# Editing a nanobody against a MarR family regulator

The target was a MarR family winged helix-turn-helix transcriptional regulator from an unclassified Arthrobacter.

Target sequence: MPTPEEIALPVSSGDLISALGRLQAAEQRLAAALLRYMRLNQSDMRALNYLIECGNQGLVATPGAIAAHLHISTASTTKLLDRLQRAGHITRQAHPSDRRALAIAITPETHQAALRSVSSQQARRCRVAARLTPAERQAVMRFLDDMASEVEASESEPGGGET

Starting nanobody, numbered sequentially along the chain: QVQLVESGGRLVQTGGSLRLSCAASGDTFSTSVMGWFRQAPGKEREFVAAIMRSPGTTYYADSVAGRFTISRDNAKNTVALQMNSLKPEDTAIYYCAAGSLNLLVGFFLYWGQGTQVTVSS

Predicted complex (target, then binder):
Amino acid sequence: MPTPEEIALPVSSGDLISALGRLQAAEQRLAAALLRYMRLNQSDMRALNYLIECGNQGLVATPGAIAAHLHISTASTTKLLDRLQRAGHITRQAHPSDRRALAIAITPETHQAALRSVSSQQARRCRVAARLTPAERQAVMRFLDDMASEVEASESEPGGGET
Amino acid sequence: QVQLVESGGRLVQTGGSLRLSCAASGDTFSTSVMGWFRQAPGKEREFVAAIMRSPGTTYYADSVAGRFTISRDNAKNTVALQMNSLKPEDTAIYYCAAGSLNLLVGFFLYWGQGTQVTVSS
């Protein structure tokens, strides 16, 4: 019975594009699995990610800002925040510079769960990359860098640029 | 793009202490999480510690919890790792890393060149 090395076929450019598609699909399935594991719906996740981004920018997140970001009513925002607080993901706090407003913060437990997830994923991905030879890593690096550059160029012309 | 430069790695005796530092320059959006990984000879790179820019939440690998403390100075865009009660098993190249976080997916996209820590018996 031949080994893969004895019957290896050329890898076409189409095969590489198909492989990118399979990776993207796998990432989407992983994201869906993580939502189910964390018992979060899509709106919950969008709200929590907005809170993370506010922290990165030094902005204080308010219920009004969350409602605006998600494009939902104030009533829906209150229900969402009540659910997240009951689940232990957020707290409501006094706004640091406006005593009439509330500030919404992610709990330490939810931040730590996110950090644990990122750390675990990075370790697994490092193991996969370590299986490549140095020459293979260089070739993969060139391809991924070129694709990232192509995607970034398309970002400024999302309609396809007509060209 | 973010450039990360580590410093502080050196030879220390078992039980000693050492402080590593990492300076980040460039796009600060991509440093919402910073952390440290290490790689001992013949082993895979492993996670050590991470810290968020805000509110400064930390997370540690079990092997270093209680002995190492990660901290960051957001104004200087630096992260530090205070390493106490060092053991020979802590001998490794220590890499600073930075990336973005959301709750489903986060990547350490940028890596430093590494700094060598050697703990002698």

All structures and effects on binding described here were computed by a structure prediction model, not measured.

## Variant 1: Thr58→Val and Leu101→Met

Thr58→Val in CDR2 and Leu101→Met in CDR3 left computed binding about level with the starting design. Residue 58 hydrogen-bonded to target Gln112 through its backbone, which valine did too. Methionine kept leucine's contacts with target Ala114 and Val118 and added Leu115, while some packing elsewhere lapsed. Neither edit was kept.

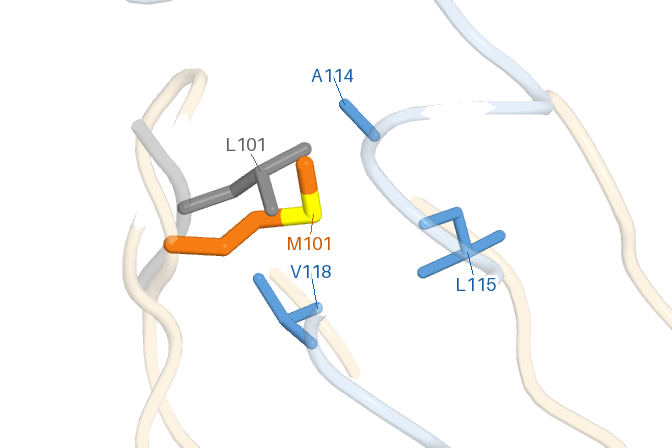
Leu101→Met, with the old side chain gray, the new one orange, and target Ala114, Leu115 and Val118 blue. Dashes in these pictures mark polar contacts in a single prediction; only those that persist from model to model count as bonds in the text.

## Variant 2: Pro55→Arg and Leu104→Asn

With Pro55→Arg in CDR2 and Leu104→Asn in CDR3, the nanobody was predicted to bind worse. Arginine added hydrogen bonds to target His111 and the Ile106 backbone. However, Leu104 had rested against target Ala31, Leu34, Leu35 and Met45, a hydrophobic patch that polar asparagine only grazed. That loss plausibly outweighed the new bonds.

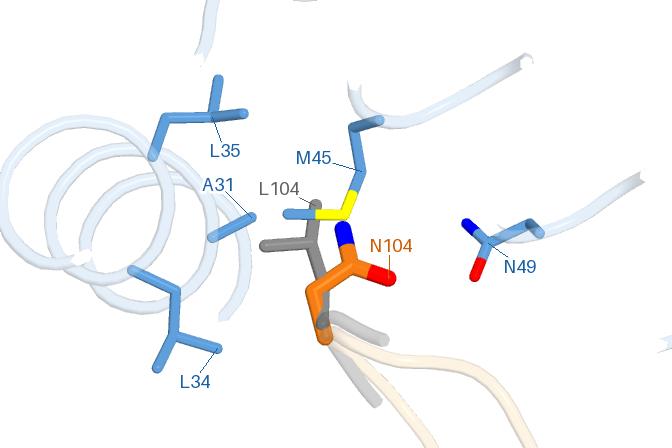
Leu104→Asn beside target Ala31, Leu34, Leu35 and Met45.

## Variant 3: Leu103→Gln

Leu103→Gln in CDR3 made little difference to the prediction and was dropped. Glutamine traded target Leu48 for Met45 and Asn49 and retained the backbone hydrogen bond to Asn49. The new packing may have offset neighboring Leu104's loss of contact with target Leu34 and Leu35.

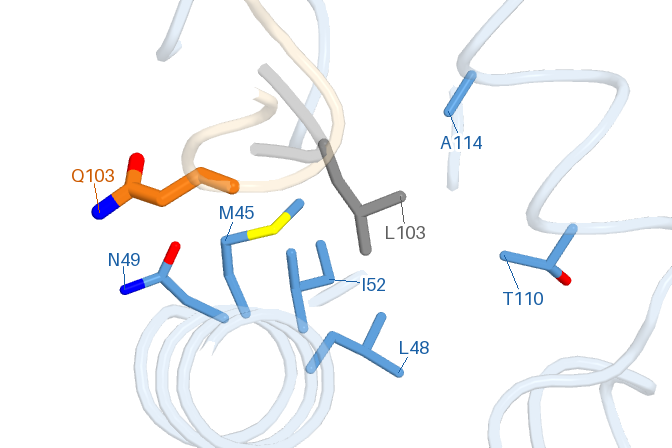
Leu103→Gln among target Met45, Leu48 and Asn49.

## Variant 4: Arg53→Lys

Arg53→Lys in CDR2 was computed to be neutral and was not adopted. Both long, positively charged side chains lay against target Asn56 and hydrogen-bonded to its backbone.

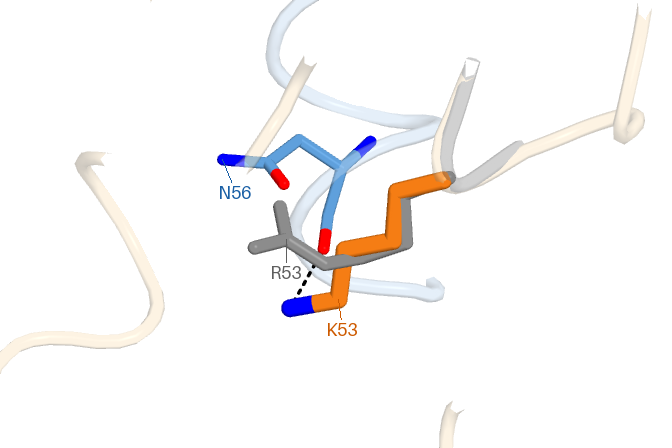
Arg53→Lys next to target Asn56.

## Variant 5: Pro55→Arg and Tyr59→Arg

The CDR2 pair Pro55→Arg and Tyr59→Arg came out behind the starting design in the prediction. Arg55 kept proline's contact with target His111. Arg59 retained tyrosine's packing against target Leu115 and Arg116 and hydrogen-bonded to Ser119, but it brought a positive charge close to Arg116. Repulsion could explain the result, as could losing proline's rigidity.

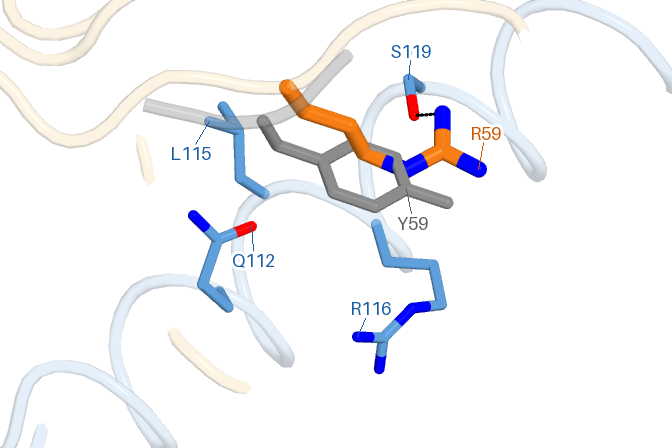
Tyr59→Arg near target Leu115, Arg116 and Ser119.

## Variant 6: Met52→Leu and Thr57→Ser

After Met52→Leu and Thr57→Ser in CDR2, computed binding hardly moved, so the starting design stood. Leucine covered target His111 and Leu115 as methionine had. The smaller serine only brushed His111, and binder Thr58 lost its backbone hydrogen bond to target Gln112, with no evident net cost.

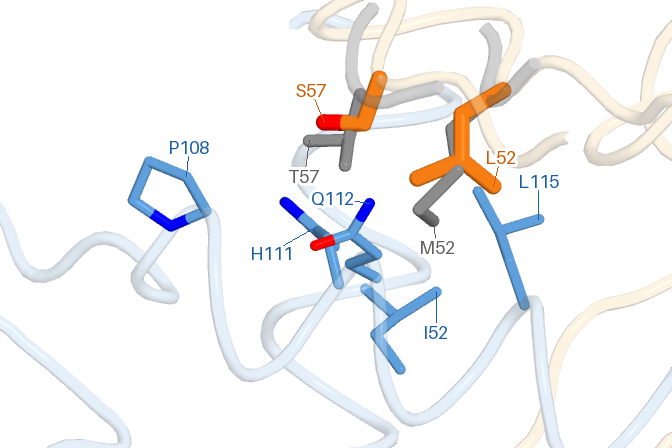
Met52→Leu and Thr57→Ser facing target His111, Gln112 and Leu115.

## Variant 7: Phe29→Ser and Leu109→Gln

Together, Phe29→Ser in CDR1 and Leu109→Gln in CDR3 were computed to be favorable, giving the best design so far. Phe29 had made no consistent contact, whereas the Ser29 backbone hydrogen-bonded to target Asn56. Residue 109 stayed off the target, but binder Gly106 gained a backbone hydrogen bond to target Arg125. The loops may have settled differently, though neither edit can be credited alone.

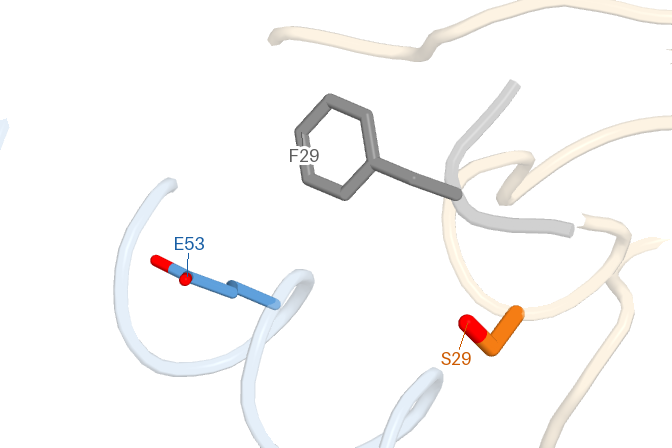
Phe29→Ser with target Glu53.

## Variant 8: Arg53→Lys and Leu103→Lys

When Arg53→Lys and Leu103→Lys were added to variant 7, computed binding went down sharply. Lys53 scarcely reached target Asn56. Lys103 left target Met38 and Leu48 for Met45 and Asn49, while binder Leu104 lost its contact with target Leu34 and its backbone bond to Gln121. Since Lys53 and uncharged Gln103 had each been tolerated earlier, the likeliest cause was a charge at this largely hydrophobic site.

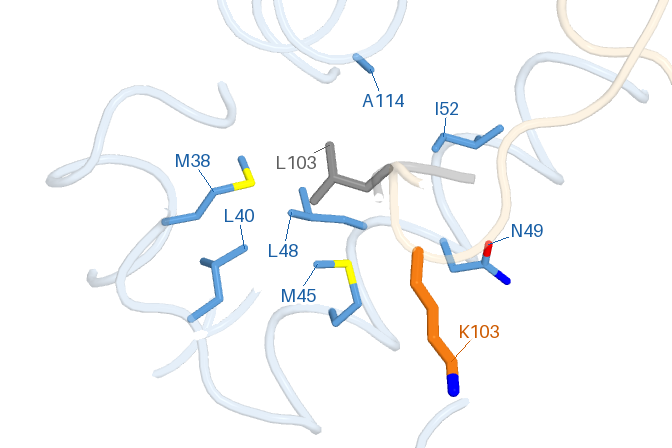
Leu103→Lys among target Met38, Met45, Leu48 and Asn49.

## Variant 9: Thr57→Val

Thr57→Val came out even with variant 7 in the prediction and was set aside. Valine, similar in shape to threonine, held on to target His111 and Gln112, though not Leu115, suggesting that the hydroxyl mattered little.

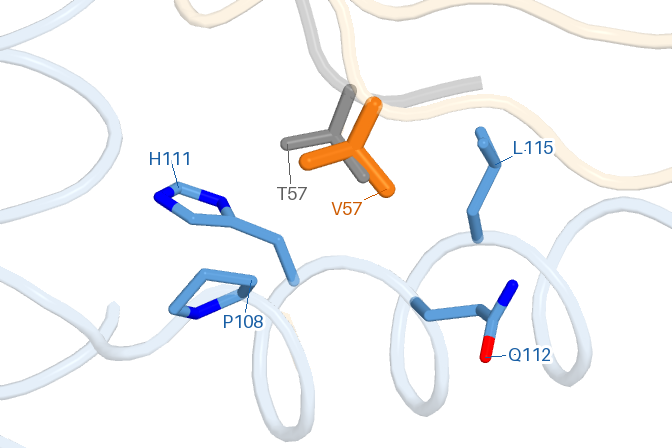
Thr57→Val beside target His111, Gln112 and Leu115.

## Variant 10: Thr31→Ile and Phe108→Leu

Thr31→Ile in CDR1 and Phe108→Leu in CDR3 left predicted binding essentially unchanged, and neither was retained. Residue 31 only skimmed target Asn56 in either form. Leu108 gave up target Val118 but preserved the packing and backbone hydrogen bond with Gln122, so the ring appeared dispensable.

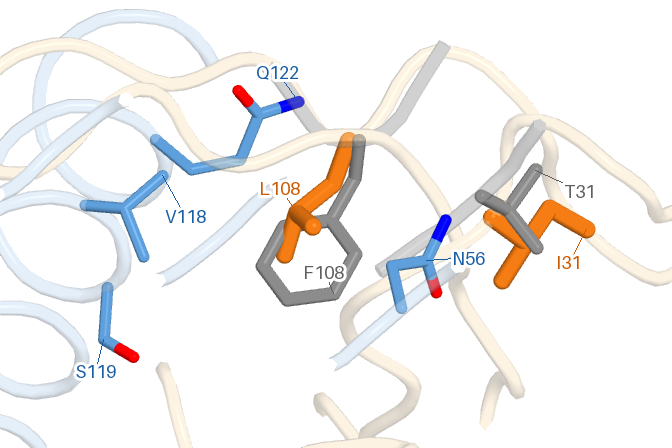
Phe108→Leu and Thr31→Ile with target Asn56, Val118 and Gln122.

## Variant 11: Ser54→Asn and Leu103→Phe

Ser54→Asn in CDR2 and Leu103→Phe gave a nanobody predicted to bind better than variant 7, and both were carried forward. Asparagine reproduced serine's packing and hydrogen bond at the backbone of target Gly55. Phenylalanine kept leucine's contacts with target Met38 and Leu48 and also reached Leu40, Met45, Ile52, Thr110 and Ala114. Better filling of this hydrophobic pocket is a plausible reason, although the edits were not tested separately.

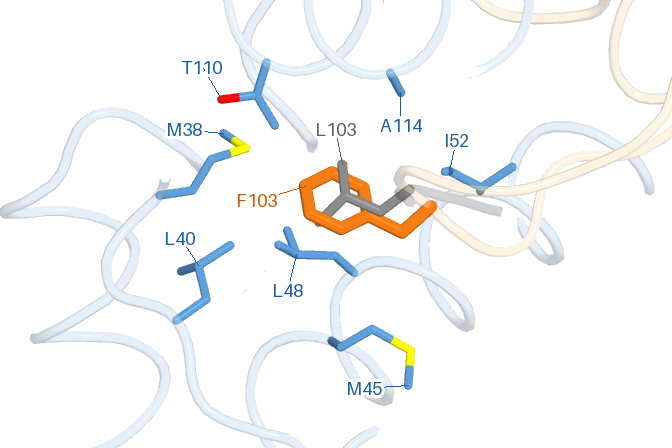
Leu103→Phe among target Met38, Leu40, Met45, Leu48 and Ile52.

## Variant 12: Ser32→Ala and Leu101→Phe

Combining Ser32→Ala in CDR1 with Leu101→Phe was computed to be unfavorable relative to variant 11. Alanine still touched target Asn56, while Phe101 kept target Val118 but lost Ile52. The ring may have fitted less well than a flexible aliphatic chain, though the missing serine hydroxyl could also have mattered.

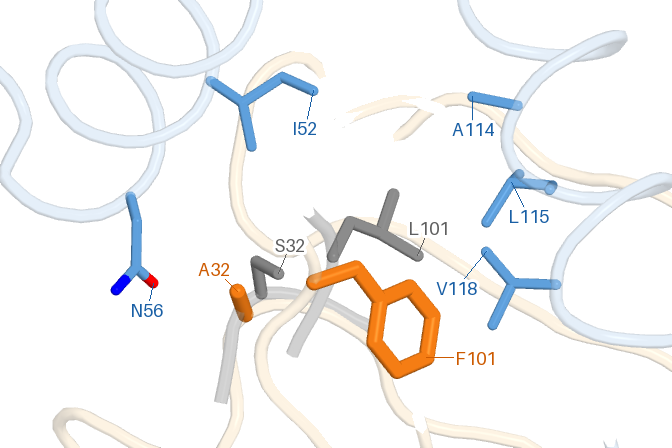
Leu101→Phe and Ser32→Ala with target Ile52, Asn56 and Val118.

## Variant 13: Val105→Gly

With Val105→Gly alone in CDR3, computed binding went up, making this the best design so far. Valine had leaned on target Ala31, whereas glycine only lightly touched the helix spanning target Ala114 to Gln121. Binder Leu101 picked up target Ala114 and Leu115, and binder Phe103 exchanged Ala114 for His89, although a hydrogen bond from binder Asn102 to target Asn49 disappeared. These mixed changes offer no clear explanation, but glycine's small size and flexibility may have helped the loop seat.

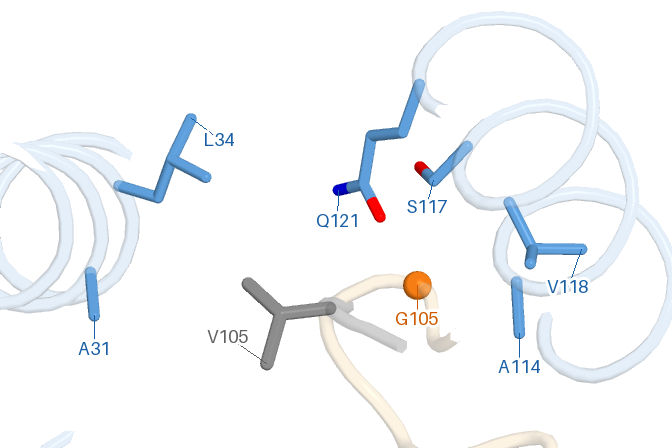
Val105→Gly near target Ala31, Ser117, Val118 and Gln121.

## Variant 14: Met52→Thr and Phe107→Lys

Met52→Thr with the CDR3 edit Phe107→Lys fell behind variant 13 in the prediction. Threonine maintained contact with target His111 and Leu115. Phe107 had lain against target Arg125, an arrangement that suits an aromatic ring more than another positive charge. Lysine lost that contact, and binder Gly106 lost its backbone bonds to target Gln121 and Arg125, probably contributing to the decline.

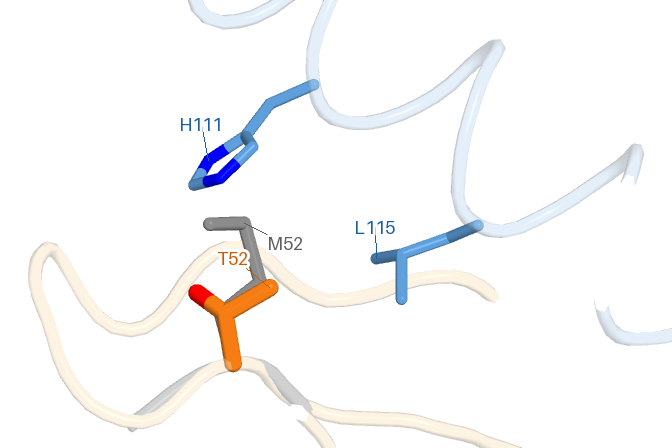
Met52→Thr facing target His111 and Leu115.

## Variant 15: Ser100→Asn

Ser100→Asn in CDR3 had no appreciable computed effect and was not kept. Serine had only grazed target Val118, and asparagine found no lasting partner, so little seemed to be at stake.

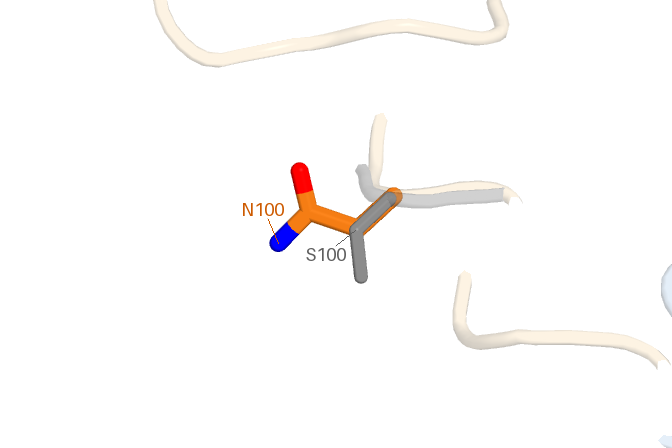
Ser100→Asn, with no target residue near enough to draw.

## Variant 16: Thr57→Val and Ser100→Arg

A nanobody carrying Thr57→Val and Ser100→Arg was predicted to bind about as well as variant 13, which remained the best design so far. Valine kept target His111 and Leu115 and added Gln112. Arginine formed a salt bridge with target Glu53, perhaps too exposed to water to pay off.

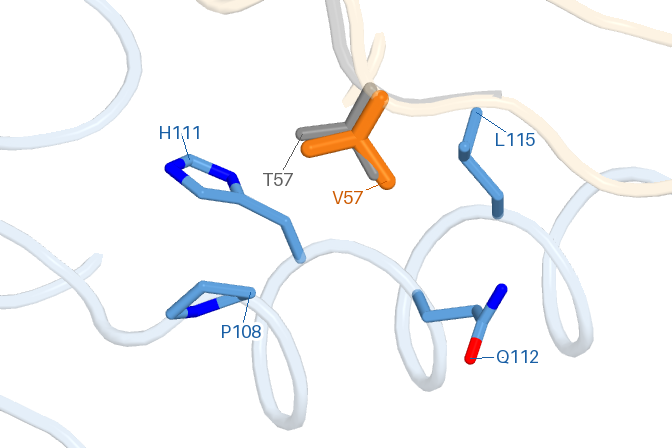
Thr57→Val alongside target Pro108, His111, Gln112 and Leu115.

## Variant 17: Arg53→Met and Gly105→Arg

Arg53→Met and Gly105→Arg sent computed binding down. Methionine lost the packing and hydrogen bond with target Asn56. Arg105 reached target Ala31 and formed a salt bridge with Glu27, but binder Phe103 lost target Met38 and His89 while regaining Ile52. Either the broken Asn56 contact or the added bulk in CDR3 could have been responsible.

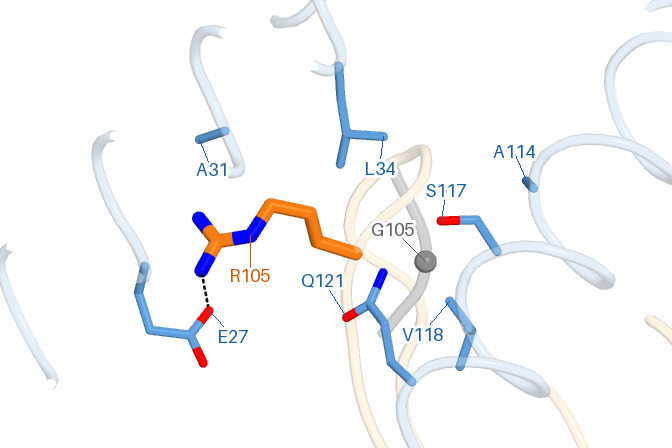
Gly105→Arg near target Glu27, Ala31 and Leu34.

## The final design and what this target wants

Variant 13 was the best overall and was predicted, with a confidently modelled interface, to bind far better than the start. It carried Phe29→Ser, Ser54→Asn, Leu103→Phe, Val105→Gly and Leu109→Gln.

Final sequence: QVQLVESGGRLVQTGGSLRLSCAASGDTSSTSVMGWFRQAPGKEREFVAAIMRNPGTTYYADSVAGRFTISRDNAKNTVALQMNSLKPEDTAIYYCAAGSLNFLGGFFQYWGQGTQVTVSS

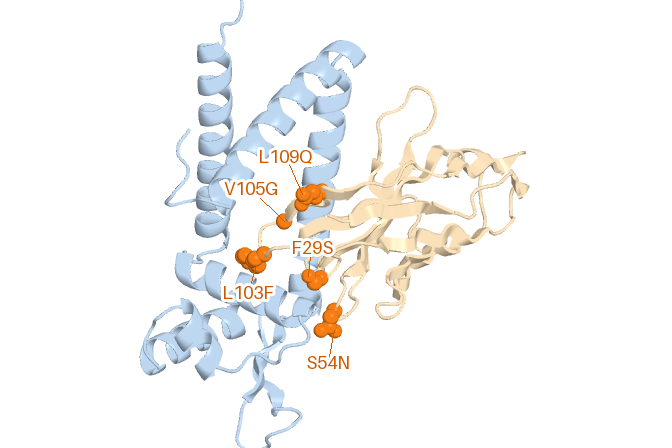
The final complex, with the target pale blue, the binder pale orange and the side chains that differ from the start as orange spheres.

The predictions favor a CDR3 with hydrophobic side chains facing the target: an aliphatic residue at 101, phenylalanine at 103 against target Met38, Leu40 and Leu48, leucine at 104 against target Ala31, Leu34 and Met45, and a ring at 107 against target Arg125. They prefer glycine at 105, flanked by backbone hydrogen bonds to target Asn49, Gln121, Gln122 and Arg125.

Outside that loop, the favored design placed polar binder residues 29, 32, 53 and 54 around target Gly55 and Asn56, with Ser29 having been favored together with Gln109. Uncharged binder residues 52, 55, 57 and 59 covered the target helix from His111 to Ser119, and conservative swaps at 52 and 57 were tolerated.

Above all, the predictions argue against lysine at binder position 103. Asparagine at 104, phenylalanine at 101 and positive charges at 55, 59, 105 or 107 also appeared only in unfavorable variants, though each of these warnings rests on paired edits. New salt bridges did not guarantee a computed gain.